# Mutating a minibinder against ribonuclease J1

The starting design is an 81-residue helical minibinder against ribonuclease J1 from Staphylococcus pseudintermedius, whose sequence here may cover just one domain. All structures and binding effects below are computed, not measured.

Target: MLRDRRVLSEDGLVVVVLTVDFRNKDLLAGPDILSRGFIYMRESGDLIHEAQAIVRQDVLSLLKGADAVTEKKLKDTVTNAIQPYLYEKTERRPMIVPVIMGV

Starting design: SKKLTEKEMAEMIEKFVERLKKGNLADVLNPDNDDEFEEWFEEFIDEFDDDDDDDESLKELLKEIAKLMKSAMKRVKKKLA

Predicted starting complex, target first:
């Protein structure tokens, strides 16, 4: 018998907002996470907090590297950091929308 | 009723953010100008939603994104003071 635990909705959408100083290669604020249609069935605060930590770690690693950092590279880093984590925890693949603010 | 796909919502969010970045980011995201953001937002919606029945959930999400961007800028300004 095929049982689908996630009958409620589509995979949803997750927005991740970063505020970055490109000149100094510094993360000034975020990641801040919003979602729509991505249902946390339990302990939503813990899921968000862990997602934030994973994204922050990978972003900081990118900013400390020797390579030039572009908005595109930051967006890719965010998506590659968060999407596998969310799939592992929820078995859903929400669309990731990274938003980069440069100051 | 019209329902946007997740891809369509993501595209709208990206257009919104690009418009916000190009259209006087300092003015629209200024914490002292809440009323100007609301006027700017209504103009943005009117330009992209040519009488279509917009998903109110998308409008709320766009406002939440702008609020986060404004709050982040306020935190950055406070740190640098």
């Amino acid at each position: 018998m095929l049982r689908d635990r996630r009958v409620l909705s589509e995979d949803g959408l997750v927005v991740v907002v970063l505020t970055v100083d490109f000149r100094n290669k510094d993360l000034l604020a975020g990641p801040d996470i919003l979602s729509r249609g991505f249902i946390y069935m339990r302990e939503s605060g813990d899921l968000i907090h862990e997602a934030q930590a994973i994204v922050r770690q990978d972003v900081l690693s990118l900013l400390k590297g020797a390579d030039a950092v572009t908005e595109k590279k930051l967006k890719d880093t965010v998506t590659n950091a968060i999407q596998p984590y969310l799939y592992e925890k929820t078995e859903r693949r929400p669309m990731i929308v990274p938003v980069i603010m440069g100051v | 009723s019209k329902k946007l796909t997740e891809k369509e919502m993501a595209e709208m969010i990206e257009k919104f953010v690009e418009r916000l970045k190009k259209g006087n980011l300092a003015d629209v995201l200024n914490p002292d100008n809440d009323d100007e953001f609301e006027e700017w937002f209504e103009e943005f919606i009117d330009e992209f939603d040519d009488d279509d029945d917009d998903d109110e959930s998308l409008k709320e999400l766009l406002k939440e994104i702008a609020k986060l961007m404004k709050s982040a800028m306020k935190r950055v300004k406070k740190k640098l003071a």

The binder lays helices 1 and 4 across the target's largely hydrophobic strands. On helix 1, Ala10, Ile13 and Val17 cover target Met95, Leu13, Val97 and Val99. On helix 4, Ile65, Leu68, Met69 and Met73 cover target Val15, Leu34, Met101 and Val103. Binder Lys21 and Arg75 form salt bridges with target Glu71 and Asp32, respectively. Each round mutates the parent, meaning the best design so far.

## Round 1: E6F

Binder Glu6, on helix 1, hydrogen-bonds to the backbone of target Asp11 and Gly12, close to the like charge of target Glu10. The binder is altered by E6F, and its predicted grip on the target tightens.

Phe6 gives up those hydrogen bonds and lies against target Gly12, Leu13, Arg36 and Gly37. Elsewhere, binder Glu64 gains a salt bridge to Arg36, while binder Arg75 loses its own to target Asp32. The ring's broader contact and the relief of charge repulsion may both help. E6F becomes the parent.

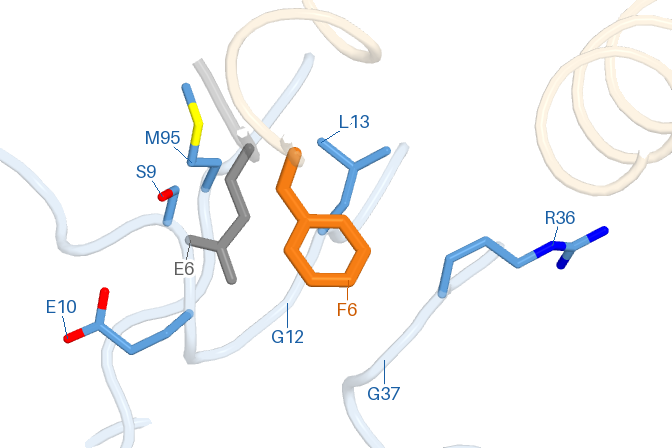
The E6F site with target Glu10, Gly12, Leu13 and Arg36, showing the old side chain in gray, the new one in orange and target residues in blue. Dashes in these pictures mark polar contacts in a single prediction; some don't hold up in repeat predictions, and the text doesn't count them.

## Round 2: F6L+A10I

Binder Phe6 spans target Gly12, Leu13, Arg36 and Gly37, and Ala10, a turn along, grazes target Leu13, Met95 and Val97. With the F6L+A10I variant, binding is expected to decrease relative to the parent.

Leu6 reaches Met95 but loses Arg36 and Gly37. Ile10 presses against Met95 and Val97, while binder Lys7 and Ile13 lose their respective contacts with those residues. The branched side chain may crowd helix 1, though losing the ring could also be responsible. The parent stays.

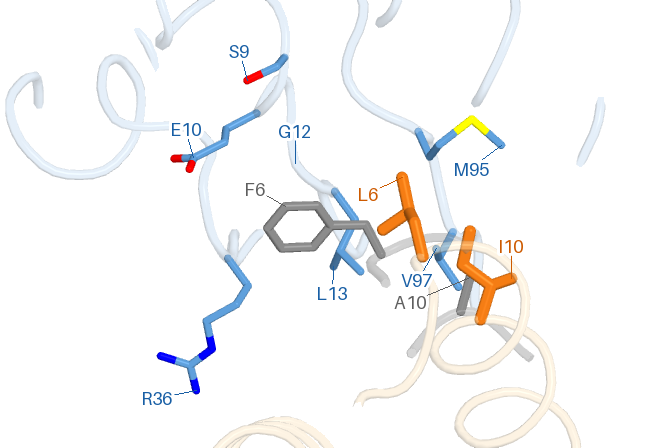
F6L+A10I with target Gly12, Leu13, Arg36, Met95 and Val97.

## Round 3: K7Q+L61K

Binder Lys7 rests against target Met95, and Leu61, on helix 4, against target Leu34 and Arg36. The K7Q+L61K substitutions reduce predicted affinity.

Gln7 still touches Met95. Lys61 hydrogen-bonds to the backbone of target Ser35 but leaves Leu34, and the bridge from binder Glu64 to Arg36 disappears. A positive charge beside Arg36 is a plausible cause, although the mutations are not separated. Neither is kept.

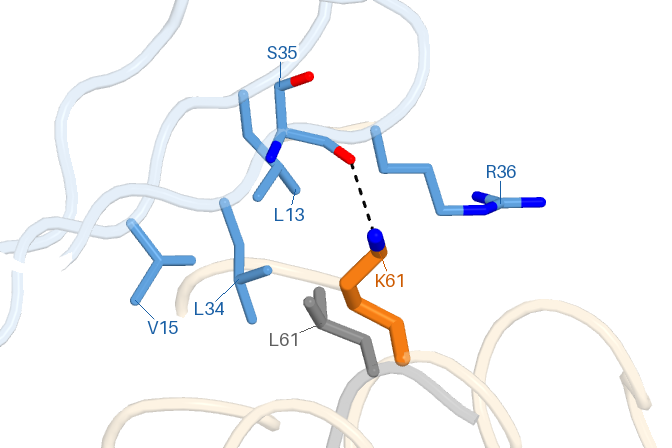
L61K with target Leu34, Ser35 and Arg36.

## Round 4: K21Y

Binder Lys21, on helix 1, pairs with target Glu71 and hydrogen-bonds to the backbone of target Ile100. With K21Y included, the binder is predicted to track the parent closely.

Tyr21 loses the salt bridge but hydrogen-bonds to the backbone of both Ile100 and Gly102 on the target. The new bond may offset the lost charge pair. The parent keeps lysine.

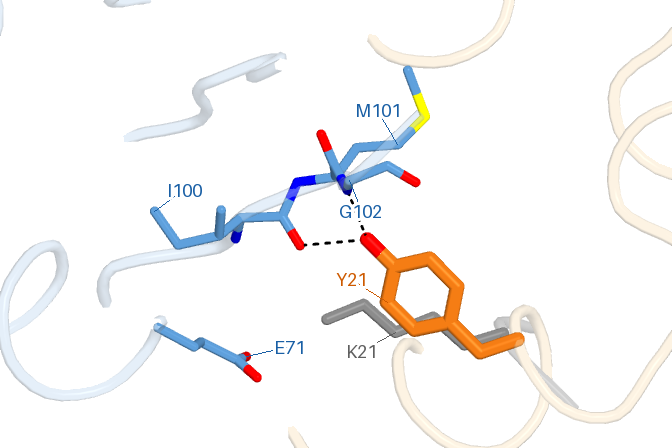
K21Y with target Glu71, Ile100 and Gly102.

## Round 5: A10L+I13F

Binder Ala10 lightly touches target Leu13, Met95 and Val97, and binder Ile13 sits against Val97. A10L+I13F enlarges both side chains, and the modelled grip on the target loosens greatly.

The binder shifts its pose. Leu10 meets Met95, Phe13 contacts target Leu13 instead of Val97, and binder Phe6 loses target Gly12, Leu13 and Arg36. Helix 1 probably lies too close to the strands to accommodate this much combined bulk. Both mutations are dropped.

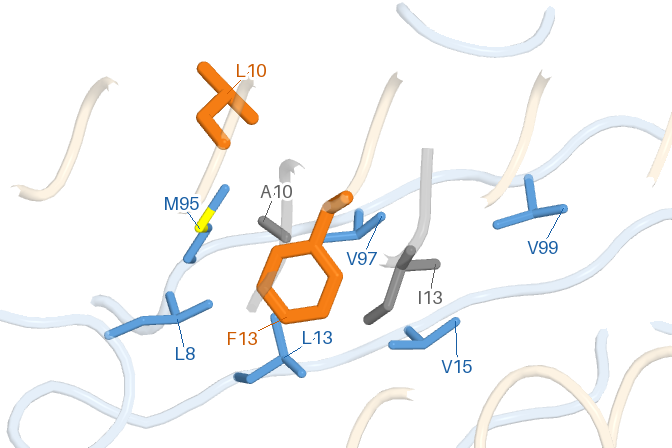
A10L+I13F with target Leu13, Met95 and Val97.

## Round 6: E64D+L68K

On helix 4, binder Glu64 pairs with target Arg36, and Leu68 touches target Val17, Asp32 and Leu34. For the E64D+L68K variant, binding is expected to stay level with the parent.

Asp64 retains the salt bridge and touches Leu34. Lys68 loses target Val17 but still lies along Asp32 and Leu34, so its hydrocarbon stem may partly stand in for leucine. The parent is unchanged.

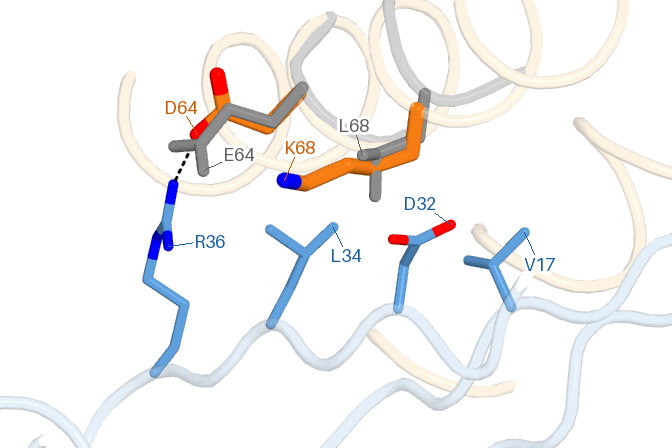
E64D+L68K with target Val17, Asp32, Leu34 and Arg36.

## Round 7: F6D+V76A

Binder Phe6 covers target Gly12, Leu13, Arg36 and Gly37, while Val76, late in helix 4, touches target Leu28. The F6D+V76A substitutions enhance predicted affinity.

Asp6 restores the backbone hydrogen bonds to target Asp11 and Gly12, despite the nearby negative charge of Glu10. Ala76 contacts target Thr19 as well as Leu28. Binder Ile13, Met69 and Met73 gain contacts with target Leu13, Val99 and Val103, respectively. The smaller residue at 76 may let helix 4 settle closer, but this round cannot divide the credit. Both mutations enter the new parent.

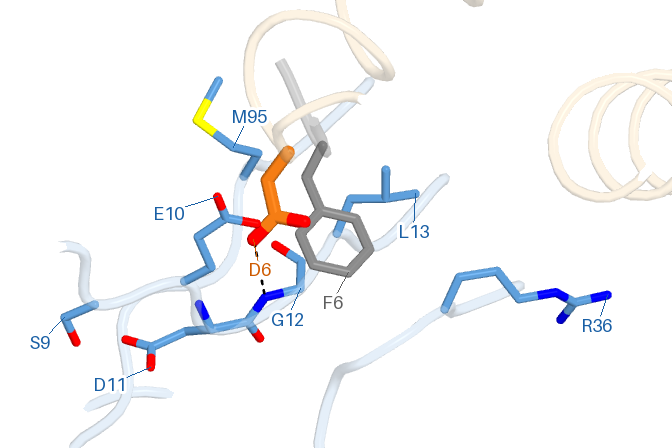
F6D with target Glu10, Asp11, Gly12 and Arg36.

## Round 8: A72N

Binder Ala72, on helix 4, only brushes target Val17, Thr19, Ala29, Asp32 and Met101. As long as A72N is included, the binder is expected to perform about like the parent.

Asn72 fills more of this space, hydrogen-bonding to target Thr19 and Asp32 and to the backbone of Val17 and Thr19. Binder Ile13 loses target Leu13. The new bonds may only repay the cost of stripping water from an amide. Alanine stays.

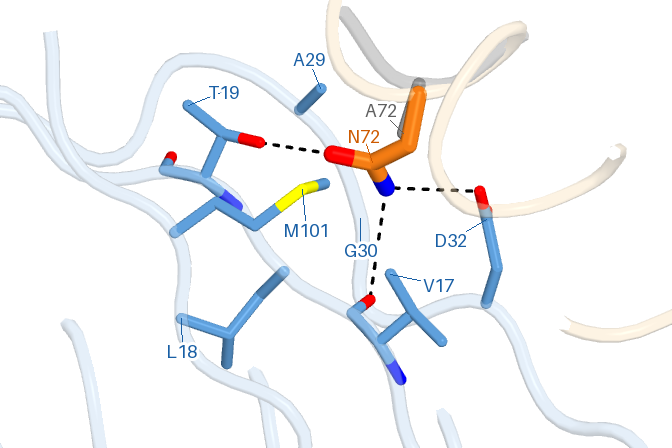
A72N with target Val17, Thr19, Ala29, Asp32 and Met101.

## Round 9: I65V

Binder Ile65, on helix 4, nestles against target Val15 and Leu34. I65V trims it by a carbon, and the predicted grip remains much as it was.

Val65 makes only faint contact with the same residues, suggesting that a snug fit here is not critical. Isoleucine is retained.

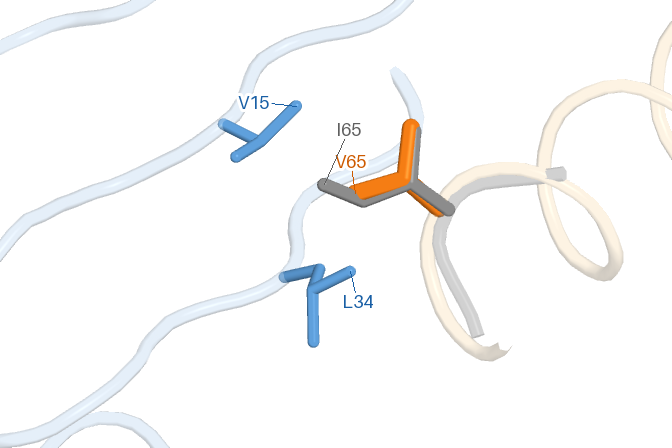
I65V with target Val15 and Leu34.

## Round 10: L68M+A72N

Binder Leu68 contacts target Val17, Asp32 and Leu34, and Ala72 sits loosely near target Thr19 and Met101. Once L68M+A72N is introduced, binding is expected to match the parent's.

Met68 adds target Ile33, and Asn72 forms the same hydrogen bonds as before. Binder Met73 trades target Val103 for Thr19, and binder Glu64 loses its salt bridge. Gains and losses may cancel, and the parent stands.

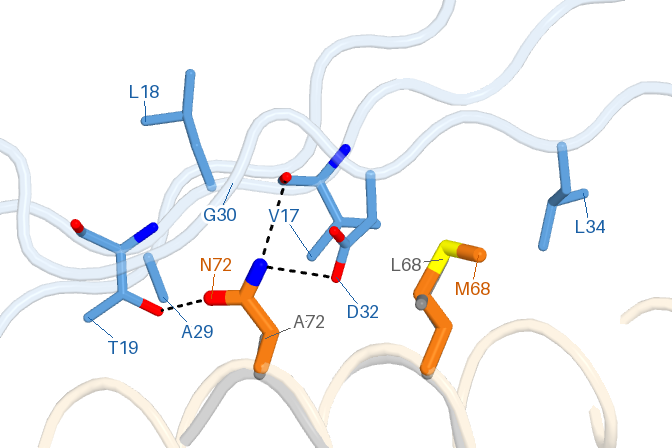
L68M+A72N with target Val17, Thr19, Asp32 and Leu34.

## Round 11: L68M

Binder Leu68 lies over target Val17, Asp32 and Leu34. Taken alone, the L68M substitution is neutral for predicted affinity.

Met68 touches the same residues, so this patch seems to accept either hydrophobic shape. The mutation is not carried forward.

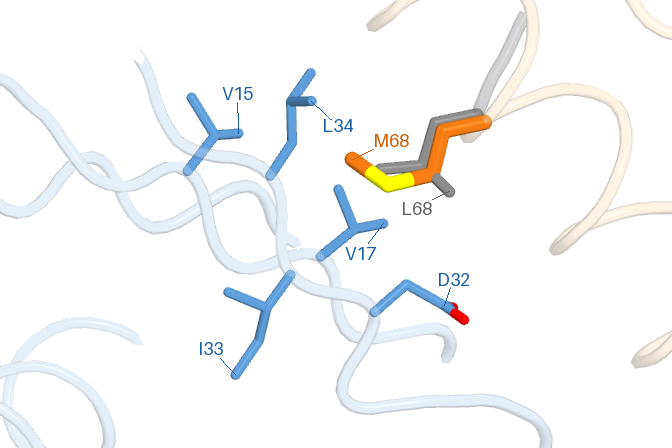
L68M with target Val17, Asp32 and Leu34.

## Round 12: A76R

Binder Ala76 sits against target Thr19 and Leu28. With A76R included, the binder is predicted to underperform the parent.

Arg76 leaves both for target Val103. Binder Met69 and Met73 lose target Val99 and Val103, and Glu64 loses its bridge, although Leu61 gains target Val15 and Leu34. The long, charged side chain probably cannot fit where alanine does and disturbs the seating of helix 4. Ala76 remains.

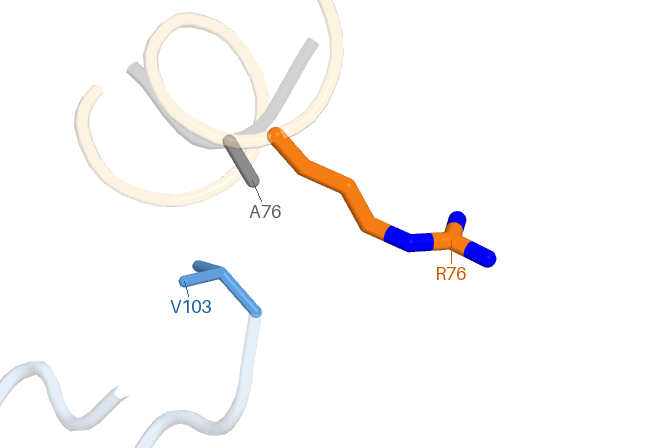
A76R with target Val103, the old binder overlaid on the new pose.

## Round 13: L61V

In this parent, binder Leu61 leans on target Arg36. The binder is altered by L61V, and its computed grip is essentially unchanged.

Val61 keeps that contact, so a smaller uncharged side chain appears sufficient. The parent keeps leucine.

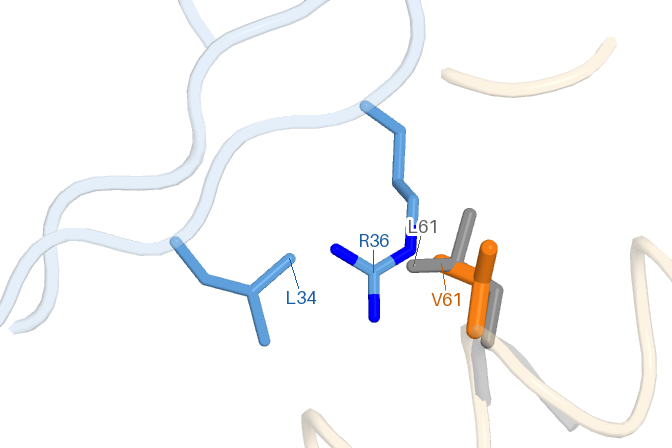
L61V with target Leu34 and Arg36.

## Round 14: A10L+L61R

Binder Ala10 touches target Met95, and binder Leu61 touches target Arg36. For the A10L+L61R variant, binding is expected to fall below the parent's.

Leu10 still meets Met95, but Arg61 hardly reaches Arg36, and binder Asp6 loses its contact with target Glu10 and its hydrogen bond to Asp11. Crowding at 10 and charge repulsion at 61 would both fit earlier rounds, but neither is isolated. The pair is dropped.

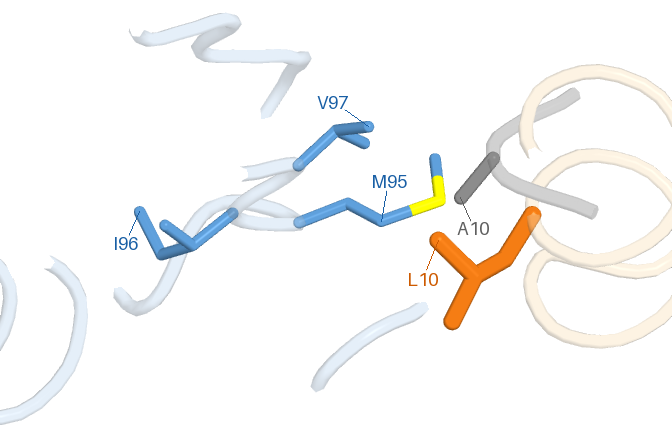
A10L with target Met95, Ile96 and Val97.

## Round 15: D6F+I13V

Binder Asp6 hydrogen-bonds to the backbone of target Asp11 and Gly12, while binder Ile13 touches target Leu13 and Val97. The D6F+I13V substitutions leave predicted affinity about the same.

Phe6 exchanges the hydrogen bonds for packing against target Glu10, Gly12, Arg36 and Gly37. Val13 retains only Val97, and binder Met9 loses target Leu13. Either both changes matter little or their effects cancel. Neither is adopted.

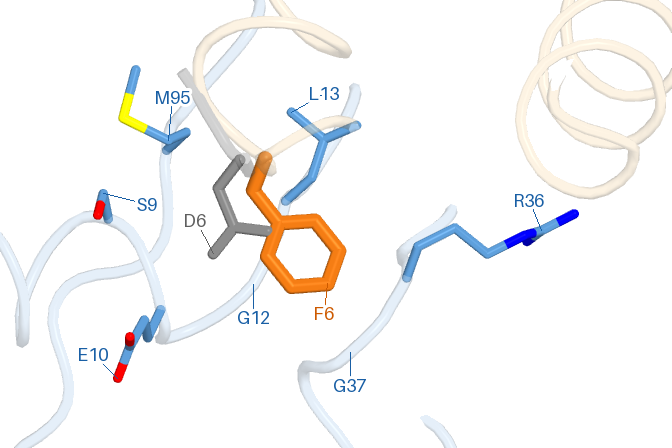
D6F with target Glu10, Gly12, Arg36 and Gly37.

## Round 16: D6F+L68M

Binder Asp6 holds the target loop at Asp11 and Gly12, and Leu68 rests on target Val17, Asp32 and Leu34. With D6F+L68M included, the binder is expected to keep pace with the parent.

Phe6 spreads across target Ser9, Glu10, Gly12, Leu13, Arg36 and Gly37, and Met68 keeps leucine's contacts. Since L68M alone is neutral, phenylalanine and aspartate appear comparable at 6. That points indirectly to V76A as the source of the gain in round 7. The parent stays.

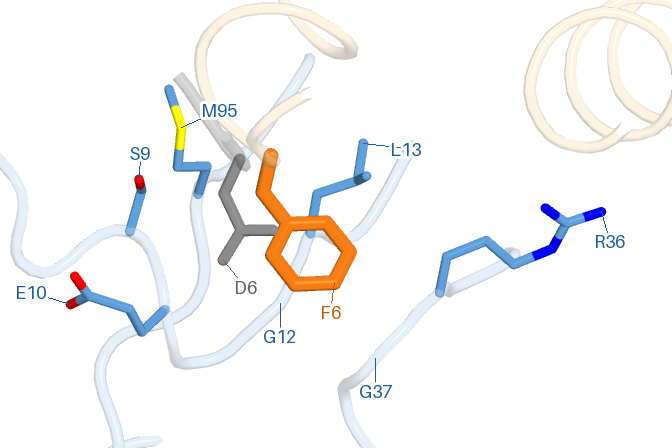
D6F with target Ser9, Glu10, Gly12, Leu13, Arg36 and Gly37.

## The resulting design

The best design is the parent from round 7, which differs from the start by E6D+V76A. It is predicted to bind better than the start, with a confidently modelled interface.

Final design: SKKLTDKEMAEMIEKFVERLKKGNLADVLNPDNDDEFEEWFEEFIDEFDDDDDDDESLKELLKEIAKLMKSAMKRAKKKLA

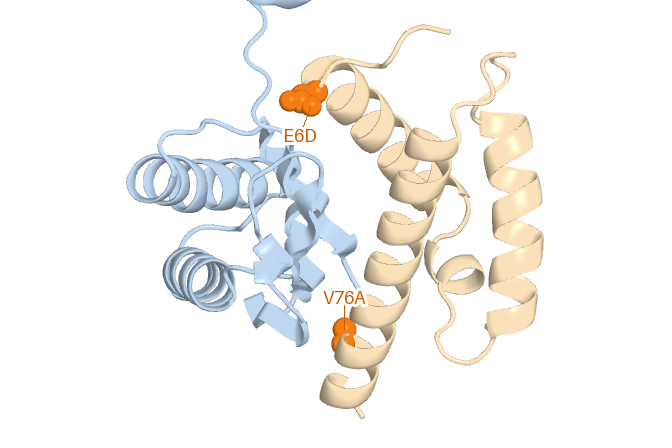
The final complex, with the target in pale blue, the binder in pale orange and the side chains changed from the start as orange spheres.

## What this target wants from a binder

The predictions favor two helices lying close against the target's hydrophobic strands. Binder Ala10, Ile13 and Val17 carry the contact on helix 1, and Ile65, Leu68, Met69, Met73 and Ala76 carry it on helix 4. Binder Lys21, Glu64 and Arg75 add salt bridges to target Glu71, Arg36 and Asp32, though the bridge at 21 appears replaceable.

Binder positions 10 and 76 seem to need small side chains, with alanine favored at both. Position 6 suits either phenylalanine for packing or aspartate for backbone hydrogen bonds. Position 61 accepts leucine or valine, 65 isoleucine or valine, and 68 leucine or methionine. Extra hydrogen bonds from 72 bring no predicted gain.

The predictions disfavor arginine at 76, added bulk at 10 (especially together with phenylalanine at 13), and a positive charge at 61 beside target Arg36. The cautions for 10, 13 and 61 are less certain, since they rest on paired mutations.